# Shaping a helical minibinder against LAIR-2

The starting design was a 77-residue minibinder that laid its second and third helices across strands and loops of its target, leukocyte associated immunoglobulin like receptor 2 (LAIR-2) from simians.

Target sequence: MSPHLTALLGLVLCLAQTINTREGALPRPSISAEPGTVIPPGRPVTFQCRGPVGVYVFRLEREDRAKYKDSYNVFQLGPSESEARFHVDSVSEDSAGSYRCIYYKLPGWSEHSDFLELQVKGTVPGTEASGFDAP

Starting binder: LNKYREKIKKDFYEILKLYKLSDSDNEEVKTLIKIALEIFKNIDKKIEDGEASERTIEEYFEIFEELANEILKILLQ

Predicted structure:
């Protein structure tokens, strides 16, 4: 058996496995917001982008603007999940809109997450007895 | 923590040296090197500020090393 043929077959099989695994290993990210998706003006919100382990960078994008934010602070949530957080100290009317995540992990950029709609509306709800359980 | 800092610094400089020697115009390699630089800066800052646990630094280090190995693989082809 030719050693060149054996090496070639091994390479082809390895590449096929790598292609299938890497291509199938870029699941769509997810997005969420805390404390929620309806935030009074002047209050904070934190977006969470989640994806597989080993993500190099998460990107938070807005549909209605050509701007984005990158985070290299990738936290491992478990054996198969990682997360980046994007904090907004004080939302304004300009903060309202549709947000989505994307991440980079070889062999490239993932597909985008579903959109998350942030609404900014006027009443601050945190003044009642909810202080003994602040979400 | 200084051992992780020295290792990523050494590895990143080896990547830059090989990149210069390869005289590569590959845009994907340029993008990967830029990402690696940002990860390196993030780890370096976390160690300098003392804001992250050793476990967290180790997790970032593993991500950097995986990316560095992929860049080297491309450059040595």
């Amino acid at each position: 058996m030719s050693p060149h043929l054996t090496a070639l077959l091994g390479l082809v099989l390895c590449l096929a496995q790598t292609i299938n695994t890497r291509e199938g290993a870029l699941p769509r990210p997810s997005i969420s917001a805390e404390p929620g998706t309806v935030i009074p003006p002047g209050r904070p919100v934190t977006f969470q982008c989640r994806g597989p382990v080993g993500v190099y960078v998460f990107r938070l994008e807005r549909e209605d603007r050509a701007k984005y934010k990158d985070s290299y602070n990738v936290f491992q949530l478990g054996p198969s999940e990682s997360e980046a957080r994007f904090h907004v100290d004080s939302v304004s009317e300009d903060s309202a809109g549709s947000y989505r995540c994307i991440y980079y992990k070889l062999p490239g950029w993932s597909e985008h997450s579903d959109f998350l709609e942030l609404q900014v509306k006027g009443t601050v709800p945190g003044t009642e007895a909810s202080g003994f359980d602040a979400p | 923590l200084n051992k992780y800092r020295e290792k990523i610094k050494k590895d990143f400089y080896e990547i830059l040296k090989l990149y210069k020697l390869s005289d590569s115009d590959n845009e994907e390699v340029k993008t990967l090197i830029k990402i690696a630089l940002e990860i390196f800066k993030n780890i370096d800052k976390k160690i300098e500020d003392g804001e992250a646990s050793e476990r967290t630094i180790e997790e970032y280090f593993e991500i950097f090393e995986e990316l560095a190995n992929e860049i080297l693989k491309i450059l040595l082809q």

On binder helix 2, Leu32 and Ile35 rested against target Tyr104, while Glu38, Ile39 and Asn42 lined target Tyr72. On helix 3, Ile63 and Leu67 covered target Tyr56, flanked by Tyr60 against target Asn73 and Val74, and Glu70 against target Leu106.

All structures and outcomes here are computed: a prediction, not an assay, decided each verdict. Each candidate was built from, and compared with, the best design so far.

## Candidate 1

The variant with Asp11Arg, Ile39Met, Glu59Ile and Tyr60Asn was predicted to bind more strongly. Binder Met39 kept target Tyr56 but let go of Tyr72. Ile59 and the smaller Asn60 only grazed target Gln76 and Val74, respectively, and position 11, on helix 1, still had no steady contact. Binder Ile63 newly reached target Gly54, so removing the bulky tyrosine may have let helix 3 settle differently. No single swap could be credited, and all four were carried forward.

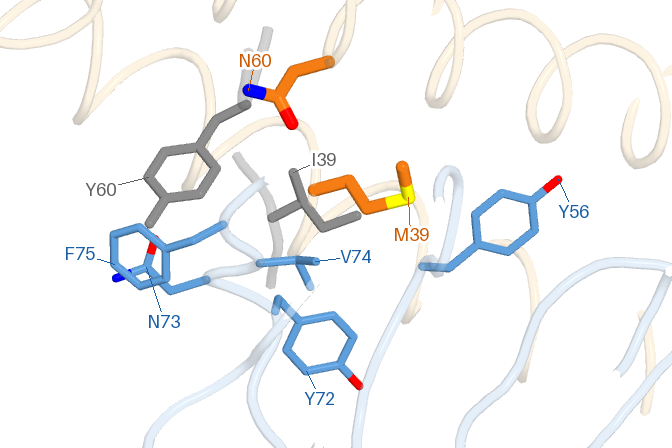
Tyr60Asn and Ile39Met near target Tyr56, Tyr72, Asn73 and Val74, with old side chains gray, new ones orange and target residues blue. Each close-up shows one of several predicted models, with close polar atoms joined by dashes; only those that persist from model to model count as bonds in the text.

## Candidate 2

In brief, the prediction for Leu32Phe, Lys46Phe, Ile59Gln and Glu66Asp was far worse. No reliable bound arrangement emerged. Binder Lys46 and Glu66 had hydrogen-bonded to target Asn73 and Tyr56, respectively, and Leu32 had leaned on target Tyr104. Phenylalanine cannot replace lysine's bond, and aspartate may have fallen short of its partner.

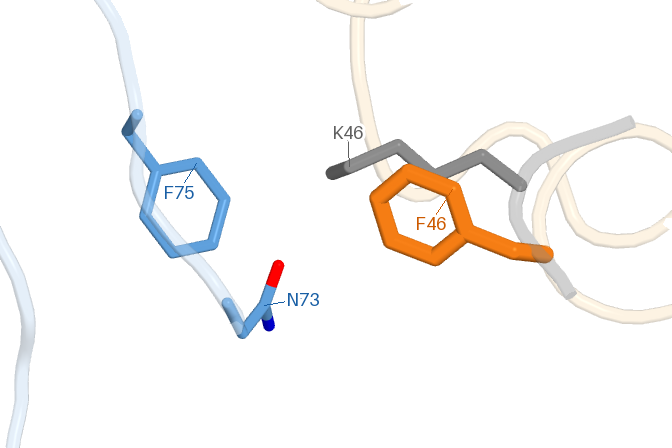
Lys46Phe, laid onto the earlier pose, near target Asn73 and Phe75.

## Candidate 3

Ile35Glu with Glu38Gln gave a much looser predicted binder than the best design so far. It could not be placed with confidence. Binder Ile35 had nestled among target Tyr56, Tyr72 and Tyr104, with Glu38 against Tyr72. Burying a charge among those rings was plausibly costly, although that swap was not tested alone.

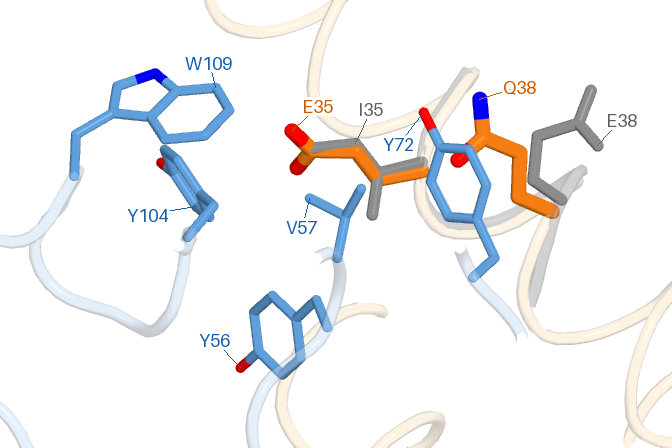
Ile35Glu and Glu38Gln, laid onto the earlier pose, near target Tyr56, Tyr72 and Tyr104.

## Candidate 4

The Thr56Glu and Glu70Asp variant was expected to bind more strongly. Binder Thr56 had lacked a steady partner, whereas the longer Glu56 reached target Phe75. Further along helix 3, Asp70 kept target Leu106 and added a hydrogen bond to target Tyr56. Between them, binder Asn60 gained a hydrogen bond to the backbone of target Val74, and Ile63 settled against that valine. Together the swaps seemed to secure both ends of the helix's contact strip, and both were kept.

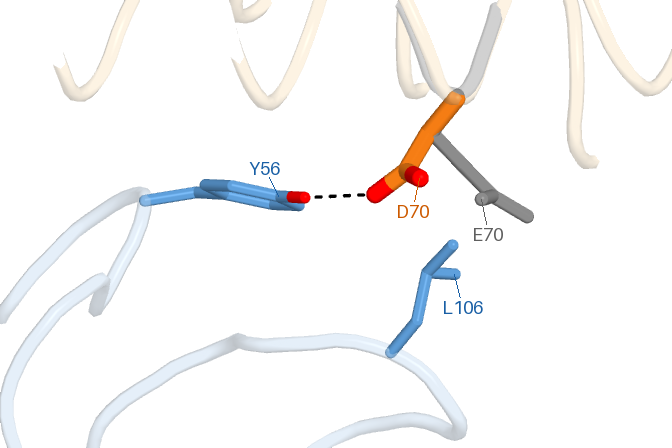
Glu70Asp near target Tyr56 and Leu106, with the old binder laid onto the new pose.

## Candidate 5

In a word, the prediction for Glu38Leu was worse. Either side chain lay against target Tyr72, but binder Ile35 slid from target Tyr56 to Val57. That shift may have been the cost, or glutamate's polar tip may have suited this site better.

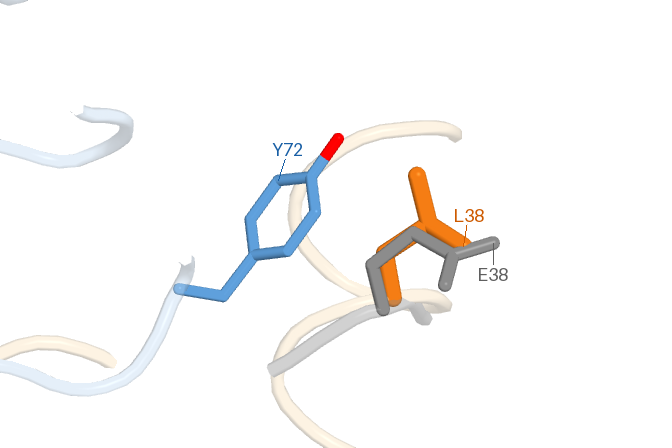
Glu38Leu beside target Tyr72.

## Candidate 6

Ile63Met produced a far looser modelled binder than the best design so far. Its position on the target became uncertain. Binder Ile63 had fitted against target Gly54, Tyr56 and Val74. Methionine is also hydrophobic but is longer and unbranched, which suggested that shape mattered here.

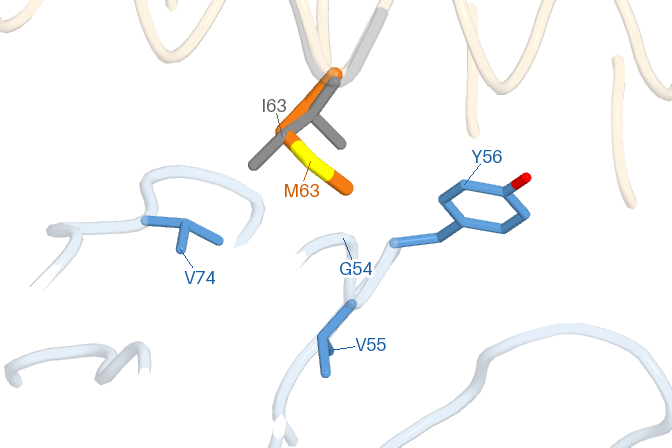
Ile63Met, laid onto the earlier pose, near target Gly54, Tyr56 and Val74.

## Candidate 7

The Glu28Gly and Glu38Gly variant was predicted to bind less strongly. Binder position 28 lost its faint contact with target Tyr104 and Leu106, and position 38 now only brushed target Tyr72. Glycine offers no side chain for packing and tends to loosen helices, so either effect could have contributed.

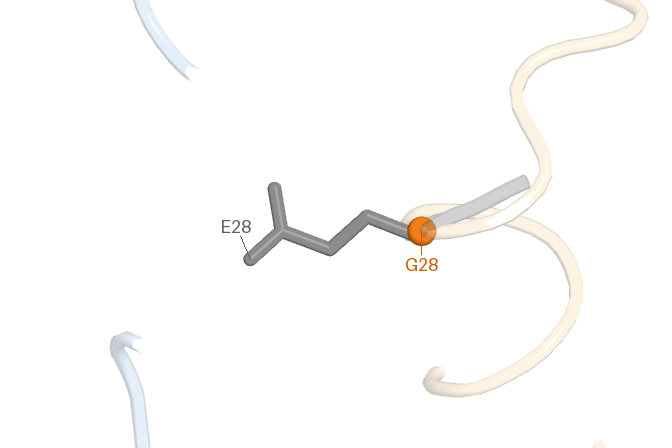
Glu28Gly, with the old binder laid onto the new pose and no target residue close enough to draw.

## Candidate 8

The computed verdict on Glu56Leu with Asn60Ala was far worse. No dependable complex was found. Binder Glu56 had rested on target Phe75, while Asn60 had hydrogen-bonded to target Asn73 and the Val74 backbone. Alanine's side chain cannot form such bonds, which was probably part of the loss.

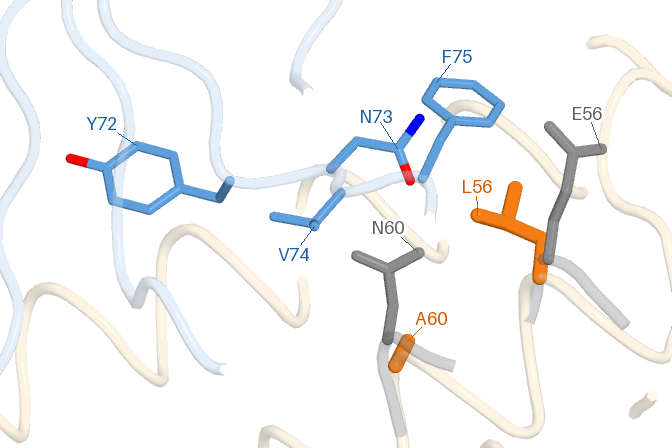
Asn60Ala and Glu56Leu, laid onto the earlier pose, near target Asn73, Val74 and Phe75.

## Candidate 9

Leu32Phe with Glu66Met yielded a much looser predicted binder. The variant had no clear placement. Binder Leu32 had sat against target Tyr104 and Leu106, whereas Glu66 by then only skimmed target Gly54 and Tyr56. Crowding by phenylalanine would fit both this result and candidate 2, though neither isolated it.

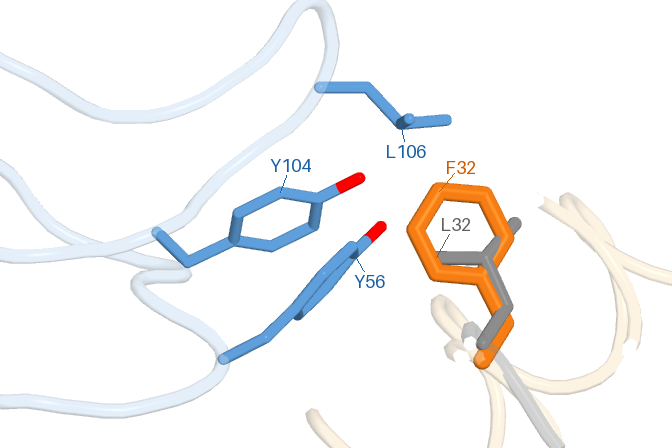
Leu32Phe, laid onto the earlier pose, near target Tyr56, Tyr104 and Leu106.

## Candidate 10

The Asn60Asp variant was expected to bind far less strongly. The hydrogen bonds to target Asn73 and the Val74 backbone vanished, leaving a light touch on Val74, and binder Ile63 lost that valine too. Aspartate matches asparagine in size but is charged and lacks its hydrogen-bond donor, so the neutral amide appeared to be what counted.

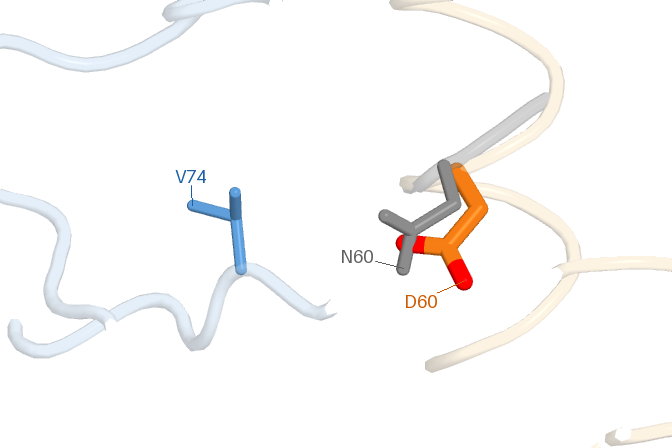
Asn60Asp beside target Val74, with the old binder laid onto the new pose.

## Candidate 11

Taken together, Asn42Thr, Asn60Met, Ile63Leu and Leu67Val were predicted to be far worse. No trustworthy arrangement remained. Binder Asn42 had met target Tyr72 and Asn73, Asn60 had supplied hydrogen bonds, and Ile63 and Leu67 had covered target Tyr56. Polar and hydrophobic contacts changed at once, so their effects could not be separated.

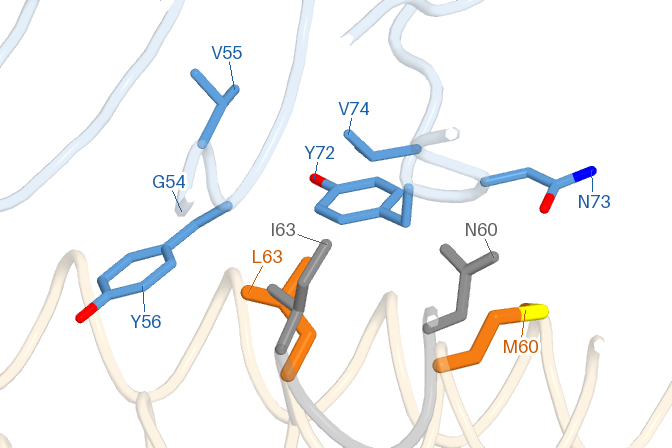
Ile63Leu and Asn60Met near target Gly54, Tyr56, Asn73 and Val74.

## Candidate 12

Glu38Asp, Glu56Phe, Glu66Asn and Leu67Lys made a far looser modelled binder. It found no convincing seat on the target. Lysine put a charge where binder Leu67 had covered target Tyr56, a plausible penalty, but the earlier contacts of binder Glu38 with target Tyr72 and Glu56 with target Phe75 were also at stake.

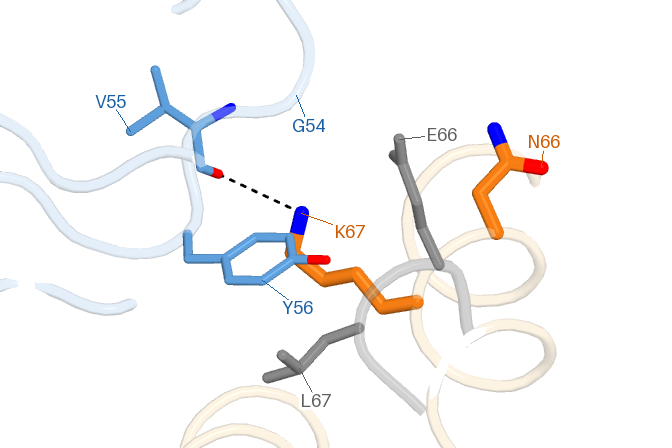
Leu67Lys and Glu66Asn near target Gly54, Val55 and Tyr56.

## Candidate 13

The Glu56Tyr variant was predicted to bind much less strongly. The binder's new tyrosine gave up target Phe75 and merely grazed target Asn73, and binder Asn60 lost its bond to the target's Val74 backbone. New contacts, from binder Ile35 to target Val57 and from binder Asn42 to target Asn73, did not compensate. The ring may have nudged helix 3 out of place.

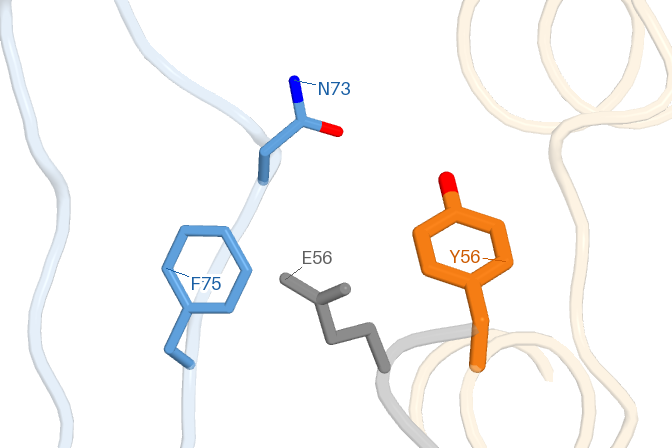
Glu56Tyr near target Asn73 and Phe75.

## Candidate 14

In short, the forecast for Glu56Trp with Leu67Phe was far worse. The bound geometry was left unresolved. Large rings replaced the binder side chains that had met target Phe75 and Tyr56, respectively, and either may have been too bulky.

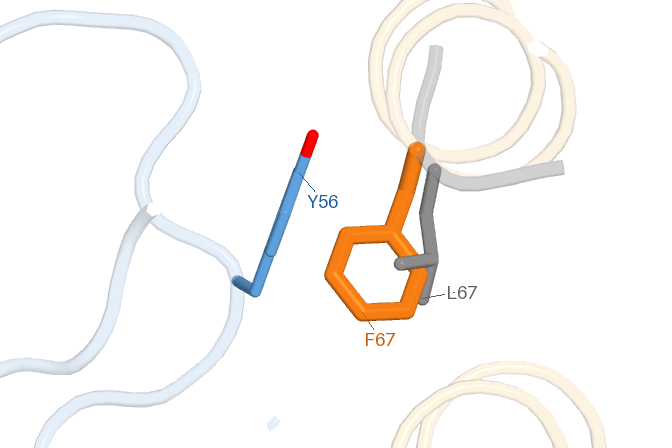
Leu67Phe, laid onto the earlier pose, beside target Tyr56.

## Candidate 15

Leu32Gln with Glu56Ile gave a much looser predicted binder than the best design so far. It could not be positioned reliably. Glutamine brought a polar group to the binder's contact with target Tyr104 and Leu106, while isoleucine lacked glutamate's reach toward target Phe75. Either could have been responsible.

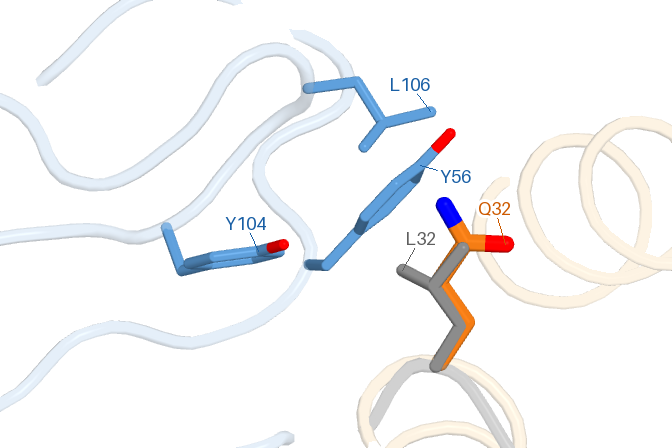
Leu32Gln, laid onto the earlier pose, near target Tyr56, Tyr104 and Leu106.

## Candidate 16

The Glu28Thr variant was expected to bind more strongly. Old and new side chains alike, early in binder helix 2, only brushed target Tyr104 and Leu106, so the contacts did not explain the gain. The swap was carried forward.

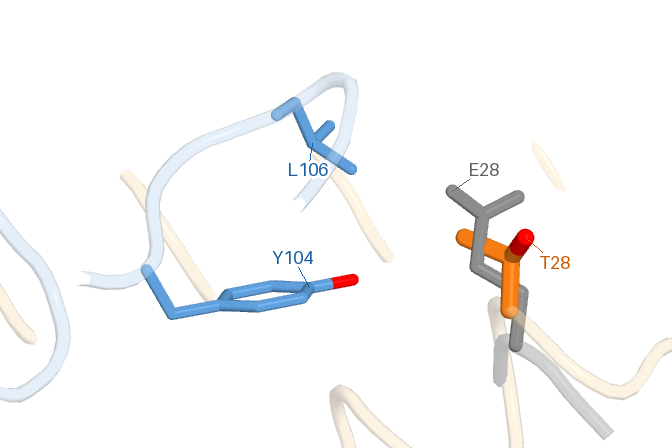
Glu28Thr near target Tyr104 and Leu106.

## Candidate 17

Summed up, the prediction for Ile63Thr with Glu66Met was far worse. Binder Thr63 kept target Tyr56 but lost Gly54 and Val74. Met66 now pressed on target Gly54 and Tyr56, and binder Ile59 gained target Asn73 and Phe75. On helix 2, however, Ile35 lost target Tyr72, and Asn42 lost both its bond to that residue's backbone and its packing against target Asn73. The new contacts apparently could not replace the old.

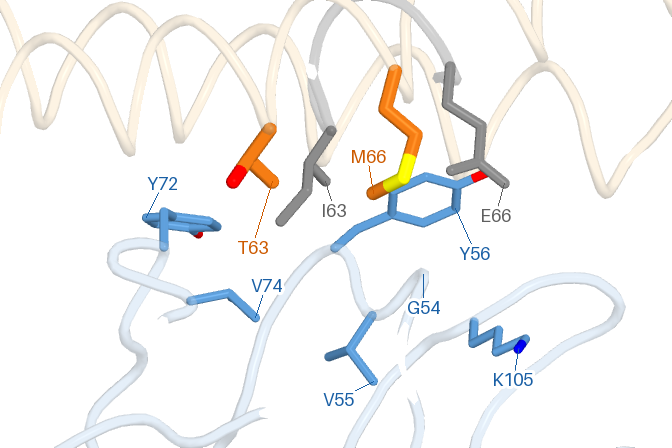
Ile63Thr and Glu66Met near target Gly54, Tyr56, Tyr72 and Val74.

## Candidate 18

Leu67Ile resulted in a far looser modelled binder. No credible placement emerged. Binder Leu67 had lain against target Tyr56, and isoleucine differs only in branching nearer the backbone, so this contact seemed to depend on leucine's exact shape.

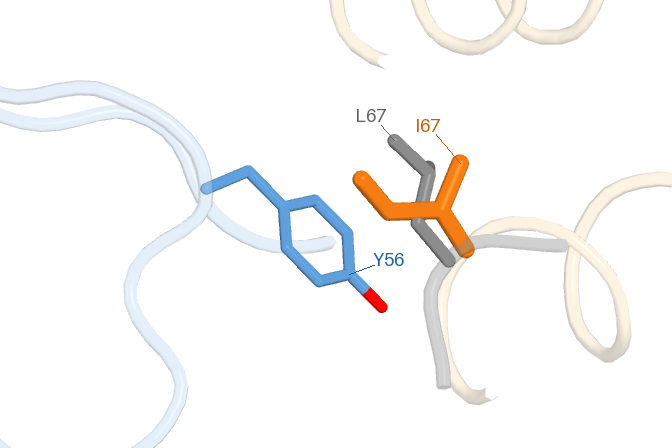
Leu67Ile, laid onto the earlier pose, beside target Tyr56.

## What this target wants from a binder

The best design overall was candidate 16, which carried Asp11Arg, Glu28Thr, Ile39Met, Thr56Glu, Glu59Ile, Tyr60Asn and Glu70Asp. Its interface was modelled with confidence, and it was predicted to bind far better than the start.

Final binder: LNKYREKIKKRFYEILKLYKLSDSDNETVKTLIKIALEMFKNIDKKIEDGEASEREIEINFEIFEELANDILKILLQ

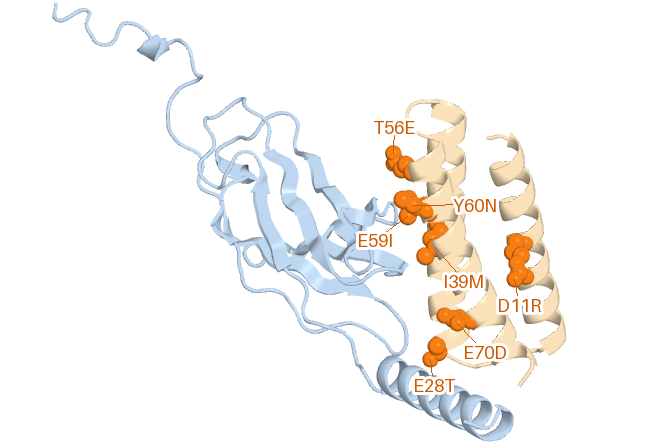
The final complex, with the target pale blue, the binder pale orange and side chains that differ from the start as orange spheres.

The predictions favored closely fitted, nonaromatic hydrophobic side chains around target Tyr56, Tyr72 and Tyr104, supplied by binder Leu32, Ile35, Met39, Ile63 and Leu67. The evidence was clearest at positions 63 and 67, where even conservative single swaps were very costly.

Around this core, they favored polar anchors: binder Asn42 bonded to the backbone of target Tyr72, Asn60 to target Asn73 and the Val74 backbone, and Asp70 to target Tyr56. Of these, only Asn60 was tested alone. Glutamate was preferred at binder position 38, against target Tyr72, and at 56, against target Phe75, as was threonine at 28.

They disfavored aspartate in place of the binder's amide at 60, leucine at 38 and tyrosine at 56. Combined swaps also argued, less directly, against rings at 32 or 67, charges at 35 or 67, and glycines in helix 2.